# Mutating a nanobody against ribosomal protein uL29

A tyrosine projects from a helix of bacterial uL29, a protein of the large ribosomal subunit, and the starting nanobody gathers CDR and framework side chains around its ring. Nearby, the target offers a mix of nonpolar, polar and charged residues.

Target sequence: MKEIKDLNLKELKKLNDLDEKALKAELSTSAKNLYVLSMKKEVGELKQTHLIKALRRYIAQVKTVANSKGLNIG

Starting nanobody: QVQLQESGGGLVQAGGSLRLSCAASGSLLSDDILGWYRQAPGKLRELVAAIITPDNLLYADSVKGRFTISRDNAKNTVYLQMNSLKAEDTAVYYCNALRELRDGYHVYWGQGTQVTVSS

Numbering runs sequentially along each chain and follows no antibody scheme. The tyrosine is target Y35, and its neighbours are binder I33, Y37, A50, I52, N96 and L98. All structures and outcomes here come from computed predictions, and none is measured. Each step tests one mutation against the working design, meaning the best design so far.

## Step 1: G35F

Swapping in G35F is predicted to leave the nanobody a weaker binder of uL29. Binder G35, in CDR1, only grazes target Y35. Glycine has no side chain, so the position can look like a gap waiting to be filled, but with phenylalanine the complex cannot be modelled reliably. The new ring may take up room that the target's tyrosine needs. Glycine stays.

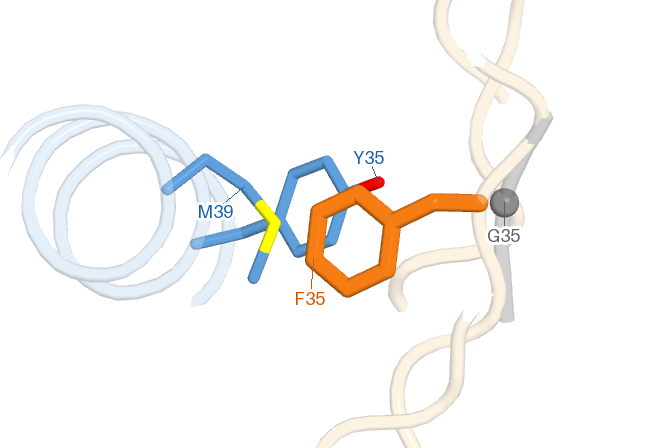
G35F, laid onto the earlier design's pose, with the old side chain in gray, the new one in orange and target Y35 and M39 in blue. In every panel, a dashed line is a polar contact in that particular model; the text goes by what most predictions agree on, which may be fewer bonds.

## Step 2: L58Y

If we introduce L58Y, we expect looser binding. Binder L58, in CDR2, rests against target K32, whose long hydrocarbon stem is a reasonable partner for leucine. The tyrosine variant has no dependable placement on the target, so its contacts cannot be read. A longer, more rigid side chain may fit poorly here, and the mutation is dropped.

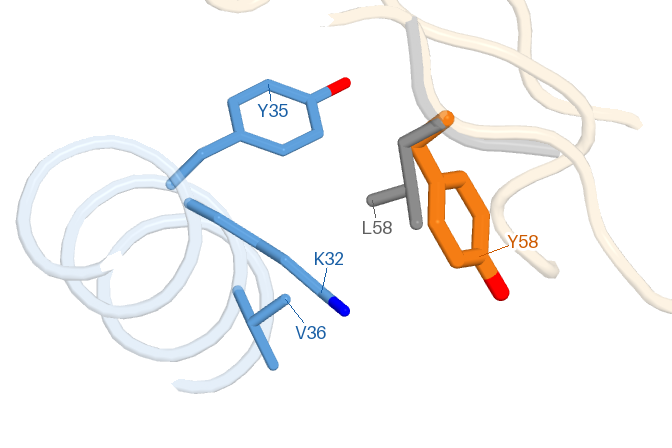
L58Y, laid onto the earlier design's pose, beside target K32, Y35 and V36.

## Step 3: L58P

If you make L58P, predicted binding goes down sharply. The leucine that lies against target K32 is again removed, and again no trustworthy complex emerges. Proline restricts the backbone and lacks an amide hydrogen, so it may distort this stretch of CDR2 as well as giving up the contact. The binder keeps L58.

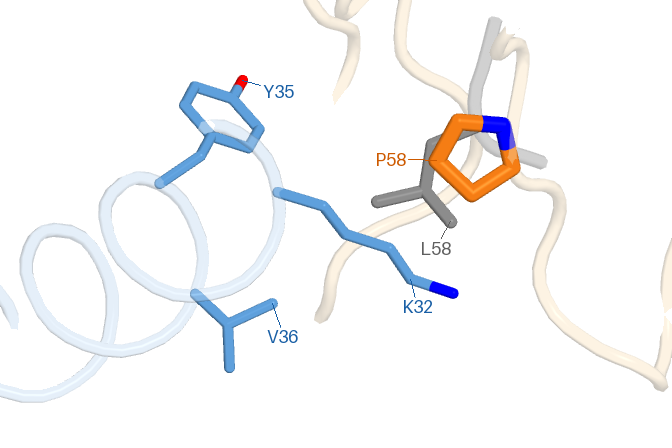
L58P with target K32, Y35 and V36.

## Step 4: L98S

The modelled interaction between uL29 and the L98S variant suffers. Binder L98, in CDR3, sits against target Y35, S38 and M39 in the middle of the site. Serine is short and polar, and the variant's position on the target becomes uncertain. A likely cause is the loss of nonpolar surface beside the target's tyrosine. The starting nanobody remains the working design.

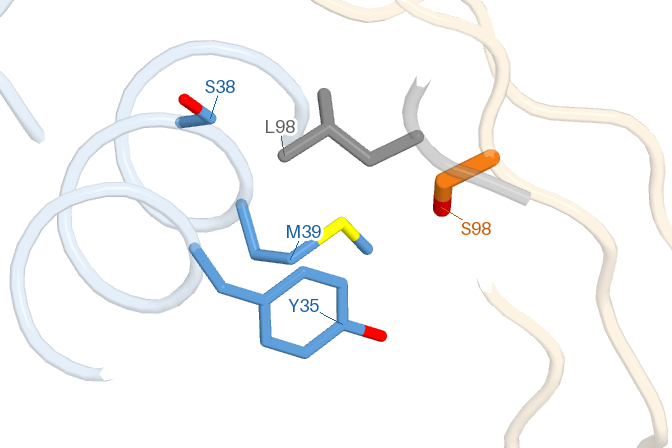
L98S with target Y35, S38 and M39.

## Step 5: Y105Q

The binder with Y105Q is predicted to outbind the working design. Binder Y105, in CDR3, leans on target L34 and R56. Glutamine stays in contact with R56 and forms a hydrogen bond to target S38. The nanobody also shifts on the target, and binder N56 comes against target K32.

A slimmer, flexible amide may suit this partly polar patch better than a ring, although the shift makes it hard to credit the hydrogen bond alone. Y105Q is carried forward.

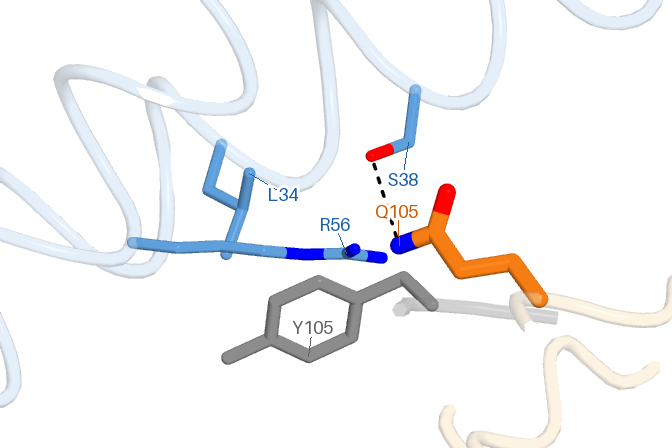
Y105Q with target L34, S38 and R56.

## Step 6: E100L

For E100L, the predicted direction of binding is upward. Binder E100, in CDR3, forms a salt bridge with target R56. Leucine gives that up and settles among target L34, R56 and I59. Together with the arginine's stem, the two aliphatic residues offer a nonpolar patch, and covering it plausibly repays more than a charge pair that competes with water.

Elsewhere, binder D31 gains a salt bridge to target K63, binder I33 reaches target A31, and binder N96 hydrogen-bonds to target Y35 while binder Y37 stops doing so. Binder N56 loses its hydrogen bond to the backbone of target S28 and its contact with target K32. E100L joins the working design.

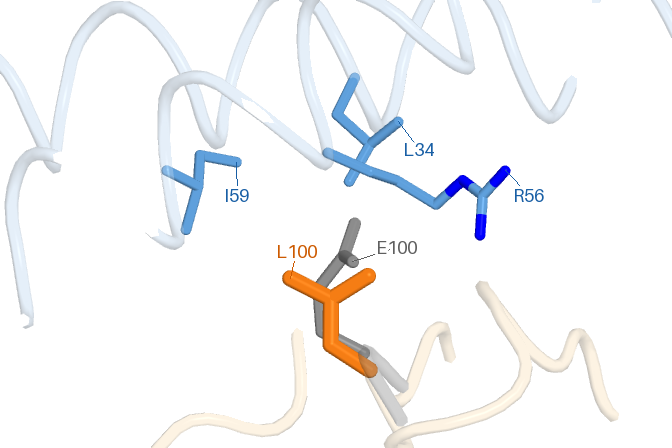
E100L, with the old binder laid onto the new pose, beside target L34, R56 and I59.

## Step 7: N56Y

Swapping in N56Y is expected to make the nanobody a stronger binder. In the working design, binder N56 of CDR2 has a hydrogen bond to target S28. Tyrosine instead lies across target S28 and K32, which are one helical turn apart. Its ring can cover that surface while its hydroxyl remains compatible with polar surroundings, but this step does not show which feature matters. N56Y is kept alongside Y105Q and E100L.

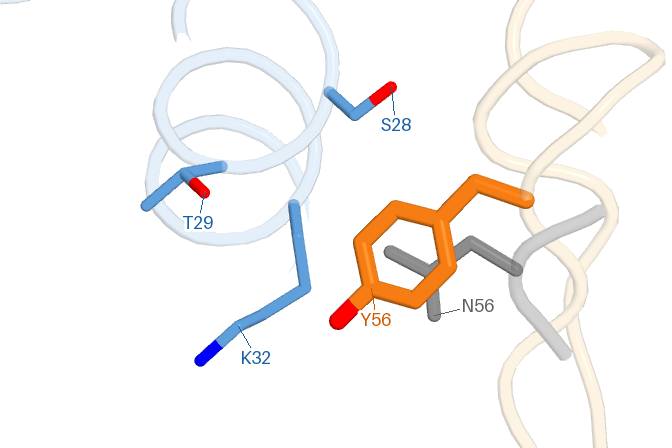
N56Y with target S28, T29 and K32.

## Step 8: Y56L

If we introduce Y56L, the prediction is much looser binding. Leucine still touches target S28 but no longer reaches target K32. The effects spread: binder D31 loses its salt bridge to target K63, and binder I33 leaves target A31. Binder Y37 trades its packing against target Y35 for a hydrogen bond.

New contacts from binder L58 to target Y35 and from binder L98 to target M39 do not compensate. A branched, wholly nonpolar side chain may seat CDR2 less well on this polar end of the site. Tyrosine stays.

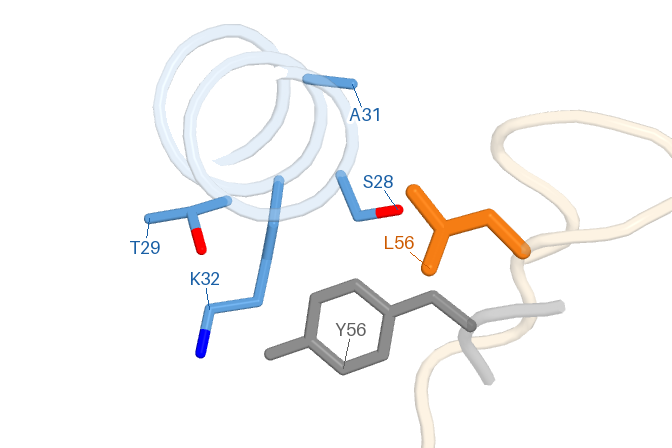
Y56L with target S28, T29, A31 and K32.

## Step 9: V107I

If you make V107I, computed binding stays about where it is. Binder V107, in CDR3, touches target M39 and E42. Isoleucine, one carbon larger, keeps these partners and also reaches target S38. However, binder L98 loses touch with S38, and binder Q105 with target I52. The extra bulk seems to redistribute contact without improving the fit, and the working design retains valine.

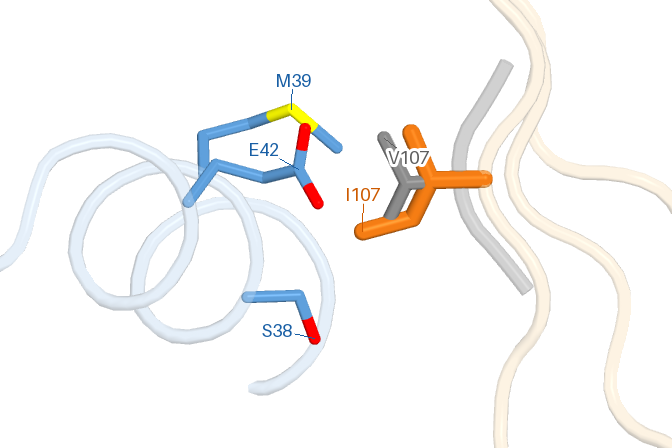
V107I with target S38, M39 and E42.

## Step 10: L98Y

The predicted interaction between uL29 and the L98Y variant suffers badly. Binder L98 now nestles against target L34, Y35 and S38, and tyrosine drops L34 from that set. The binder also loses the D31 salt bridge to target K63, the I33 contact with target A31 and the Y56 contact with target S28.

The gains are all in the binder's framework: Y37 and W109 hydrogen-bond to target Y35 and E42 respectively, and L44 meets target E45. This suggests that a large ring at the centre tips the nanobody toward its framework and away from CDR1 and CDR2. The mutation is discarded.

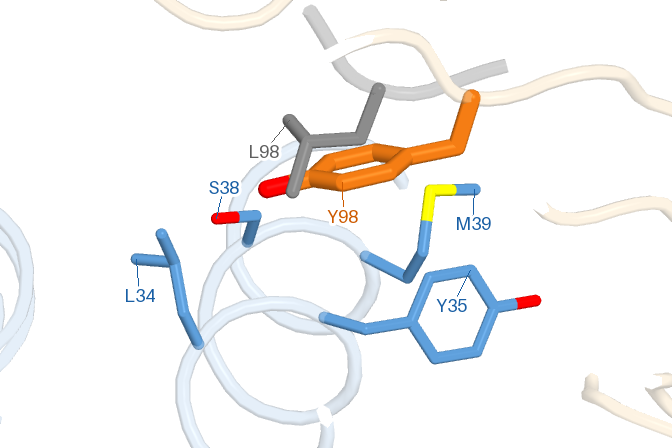
L98Y with target L34, Y35, S38 and M39.

## Step 11: L98F

The binder with L98F is predicted to fall far short of the working design. Phenylalanine touches target L34, Y35 and S38 just as leucine does, and binder Y37 gains a hydrogen bond to target Y35. Yet packing is lost between binder L58 and target K32, binder N96 and target Y35, and binder Q105 and target I52.

Since phenylalanine has no hydroxyl, aromatic bulk is the likelier problem in both ring variants. With serine also unfavourable, the position appears to need a medium-sized nonpolar side chain. Leucine stays.

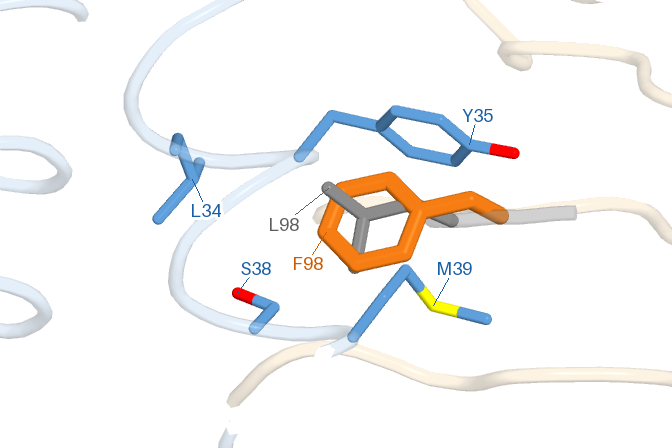
L98F with target L34, Y35, S38 and M39.

## Step 12: Y56S

For Y56S, predicted binding shows no clear move in either direction. Where the binder's tyrosine covers target S28 and K32, serine only brushes S28, so the ring's packing is evidently dispensable. Tyrosine and serine share a hydroxyl that asparagine and leucine lack, but the contacts do not explain why they perform alike. The working design keeps Y56.

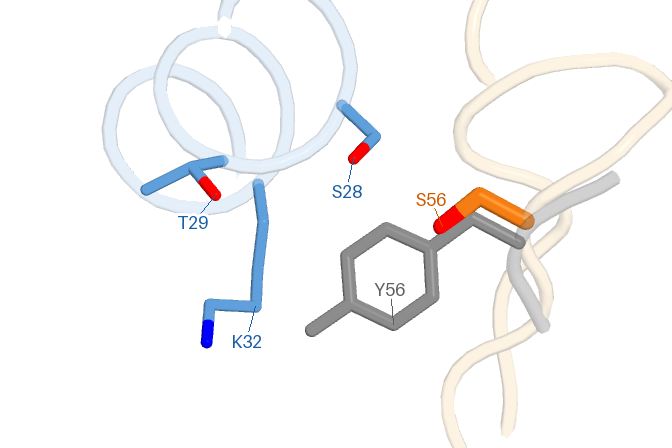
Y56S with target S28, T29 and K32.

## Step 13: Y56P

Swapping in Y56P is predicted to leave a far weaker binder. The ring that spans target S28 and K32 is gone, and the variant cannot be placed with any certainty. Because serine does without the ring at no evident cost, the probable cause is proline's constraint on the CDR2 backbone. The mutation is dropped.

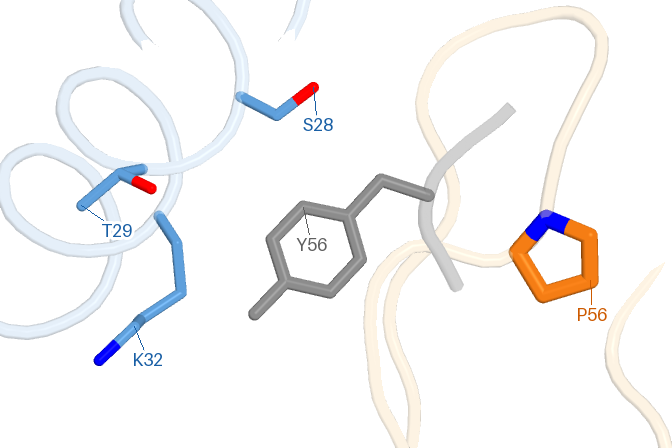
Y56P, laid onto the earlier design's pose, beside target S28, T29 and K32.

## Step 14: G35M

If we introduce G35M, we expect much looser binding. Binder G35 still makes only glancing contact with target Y35, and methionine yields no reliable model of the complex. A flexible chain thus does poorly where a rigid ring also does, which supports the idea that there is little spare room here. Glycine is retained.

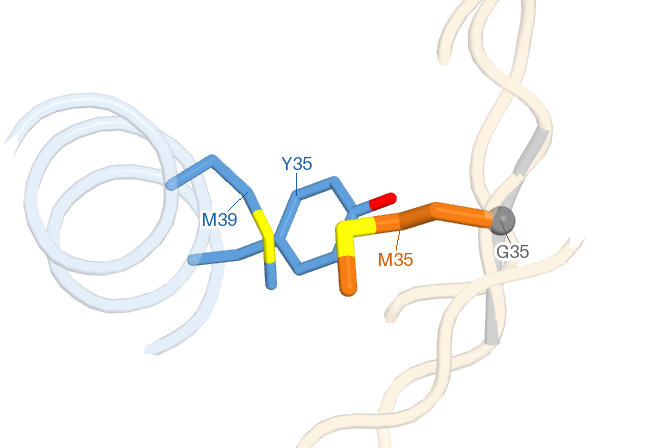
G35M, laid onto the earlier design's pose, beside target Y35 and M39.

## Step 15: T53Y

If you make T53Y, modelled binding drops steeply. Binder T53, a compact residue in CDR2, sits against target S28. With tyrosine, the arrangement of the two proteins is too uncertain to interpret. The ring may crowd the target or disturb its own loop, and threonine stays.

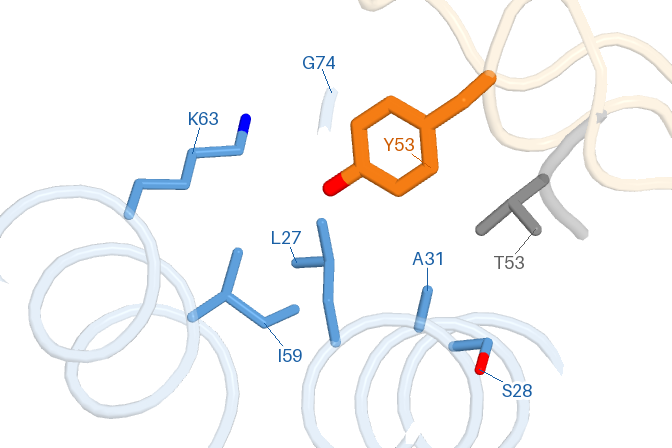
T53Y with target L27, S28, A31, I59, K63 and G74.

## Step 16: L100F

The computed interaction between uL29 and the L100F variant suffers heavily. Binder L100 contacts target L34 and R56, and phenylalanine keeps them while adding target S38. Binder Y37 gains a hydrogen bond to target Y35, binder L47 touches the same ring, and the backbone of binder L101 hydrogen-bonds to target R56.

Against this, binder N96 loses both its hydrogen bond and its packing with target Y35, and binder I33 parts from target A31. The larger side chain appears to gain local contact by unsettling the centre of the interface. The working design keeps L100.

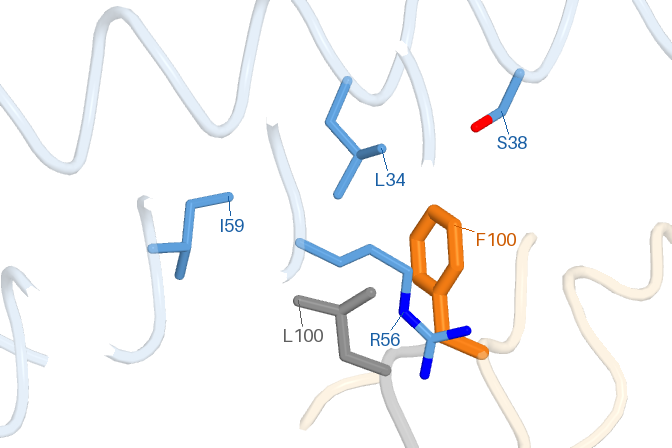
L100F with target L34, S38, R56 and I59.

## Step 17: D31Q

The binder with D31Q is predicted to roughly match the working design. Binder D31, in CDR1, forms a salt bridge with target K63. Neutral glutamine finds no lasting partner, and binder L98 also slips off target S38. The salt bridge seems to contribute little, as is common for charge pairs exposed to water, so its loss alone is unlikely to explain Y56L or L98Y. Aspartate stays.

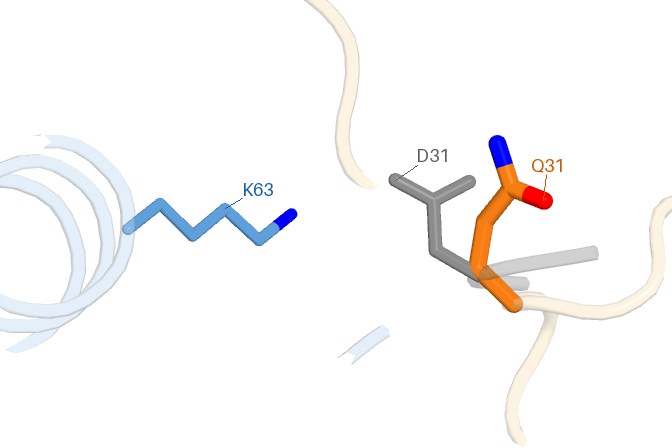
D31Q with target K63.

## Step 18: H106K

For H106K, predicted binding moves upward. Neither histidine nor lysine at this CDR3 position keeps up any contact with the target. The differences lie nearby: binder Q105 regains its hydrogen bond to target S38 while leaving target I52, and binder W109 gains a hydrogen bond to target E42. The effect is presumably indirect, perhaps through the shape of the loop. H106K is carried forward.

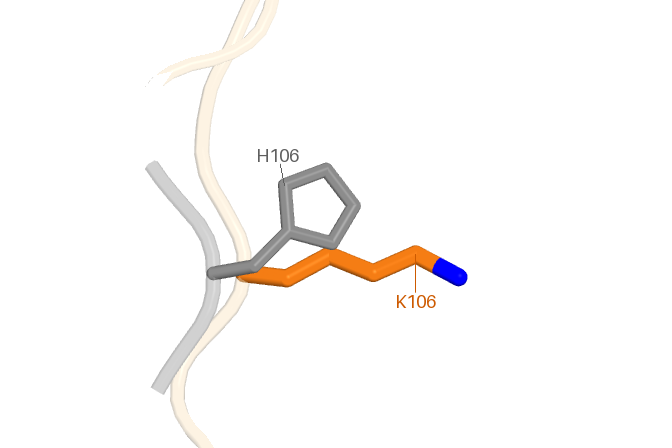
H106K, with no target residue close enough to be drawn.

## The design with N56Y, E100L, Y105Q and H106K

The best design overall carries these four mutations. It is predicted to bind far better than the starting nanobody, and its interface is modelled with confidence.

Final nanobody: QVQLQESGGGLVQAGGSLRLSCAASGSLLSDDILGWYRQAPGKLRELVAAIITPDYLLYADSVKGRFTISRDNAKNTVYLQMNSLKAEDTAVYYCNALRLLRDGQKVYWGQGTQVTVSS

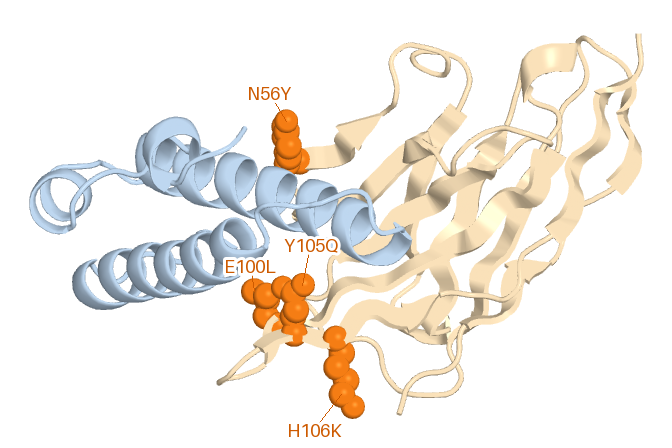
The whole final complex, with the target in pale blue, the binder in pale orange and the side chains that differ from the start as orange spheres.

## What uL29 wants from a binder

The predictions favor a close, largely nonpolar fit around target Y35. Binder I33, Y37, A50, I52 and L98 supply it, and N96 adds a hydrogen bond. Among the residues tried, glycine does best at binder position 35 and leucine at 98. Next to this core, binder V107 and W109 cover target M39 and E42, with isoleucine tolerated at 107.

In CDR3, the favored combination is leucine at 100 against target L34 and R56, glutamine at 105 hydrogen-bonding to target S38 and R56, and lysine at 106 outside the contact surface. In CDR2, it is threonine at 53, tyrosine or serine at 56 by target S28, and leucine at 58 against target K32. Binder D31 and D55 form salt bridges with target K63 and K24 respectively, though the first appears dispensable and the second is untested.

The predictions disfavor large side chains at binder position 35, aromatic rings at 53, 58, 98 and 100, serine at 98, leucine at 56, and proline at 56 or 58. They favor side chains that preserve the fit around target Y35 over bigger ones that merely touch more of the target.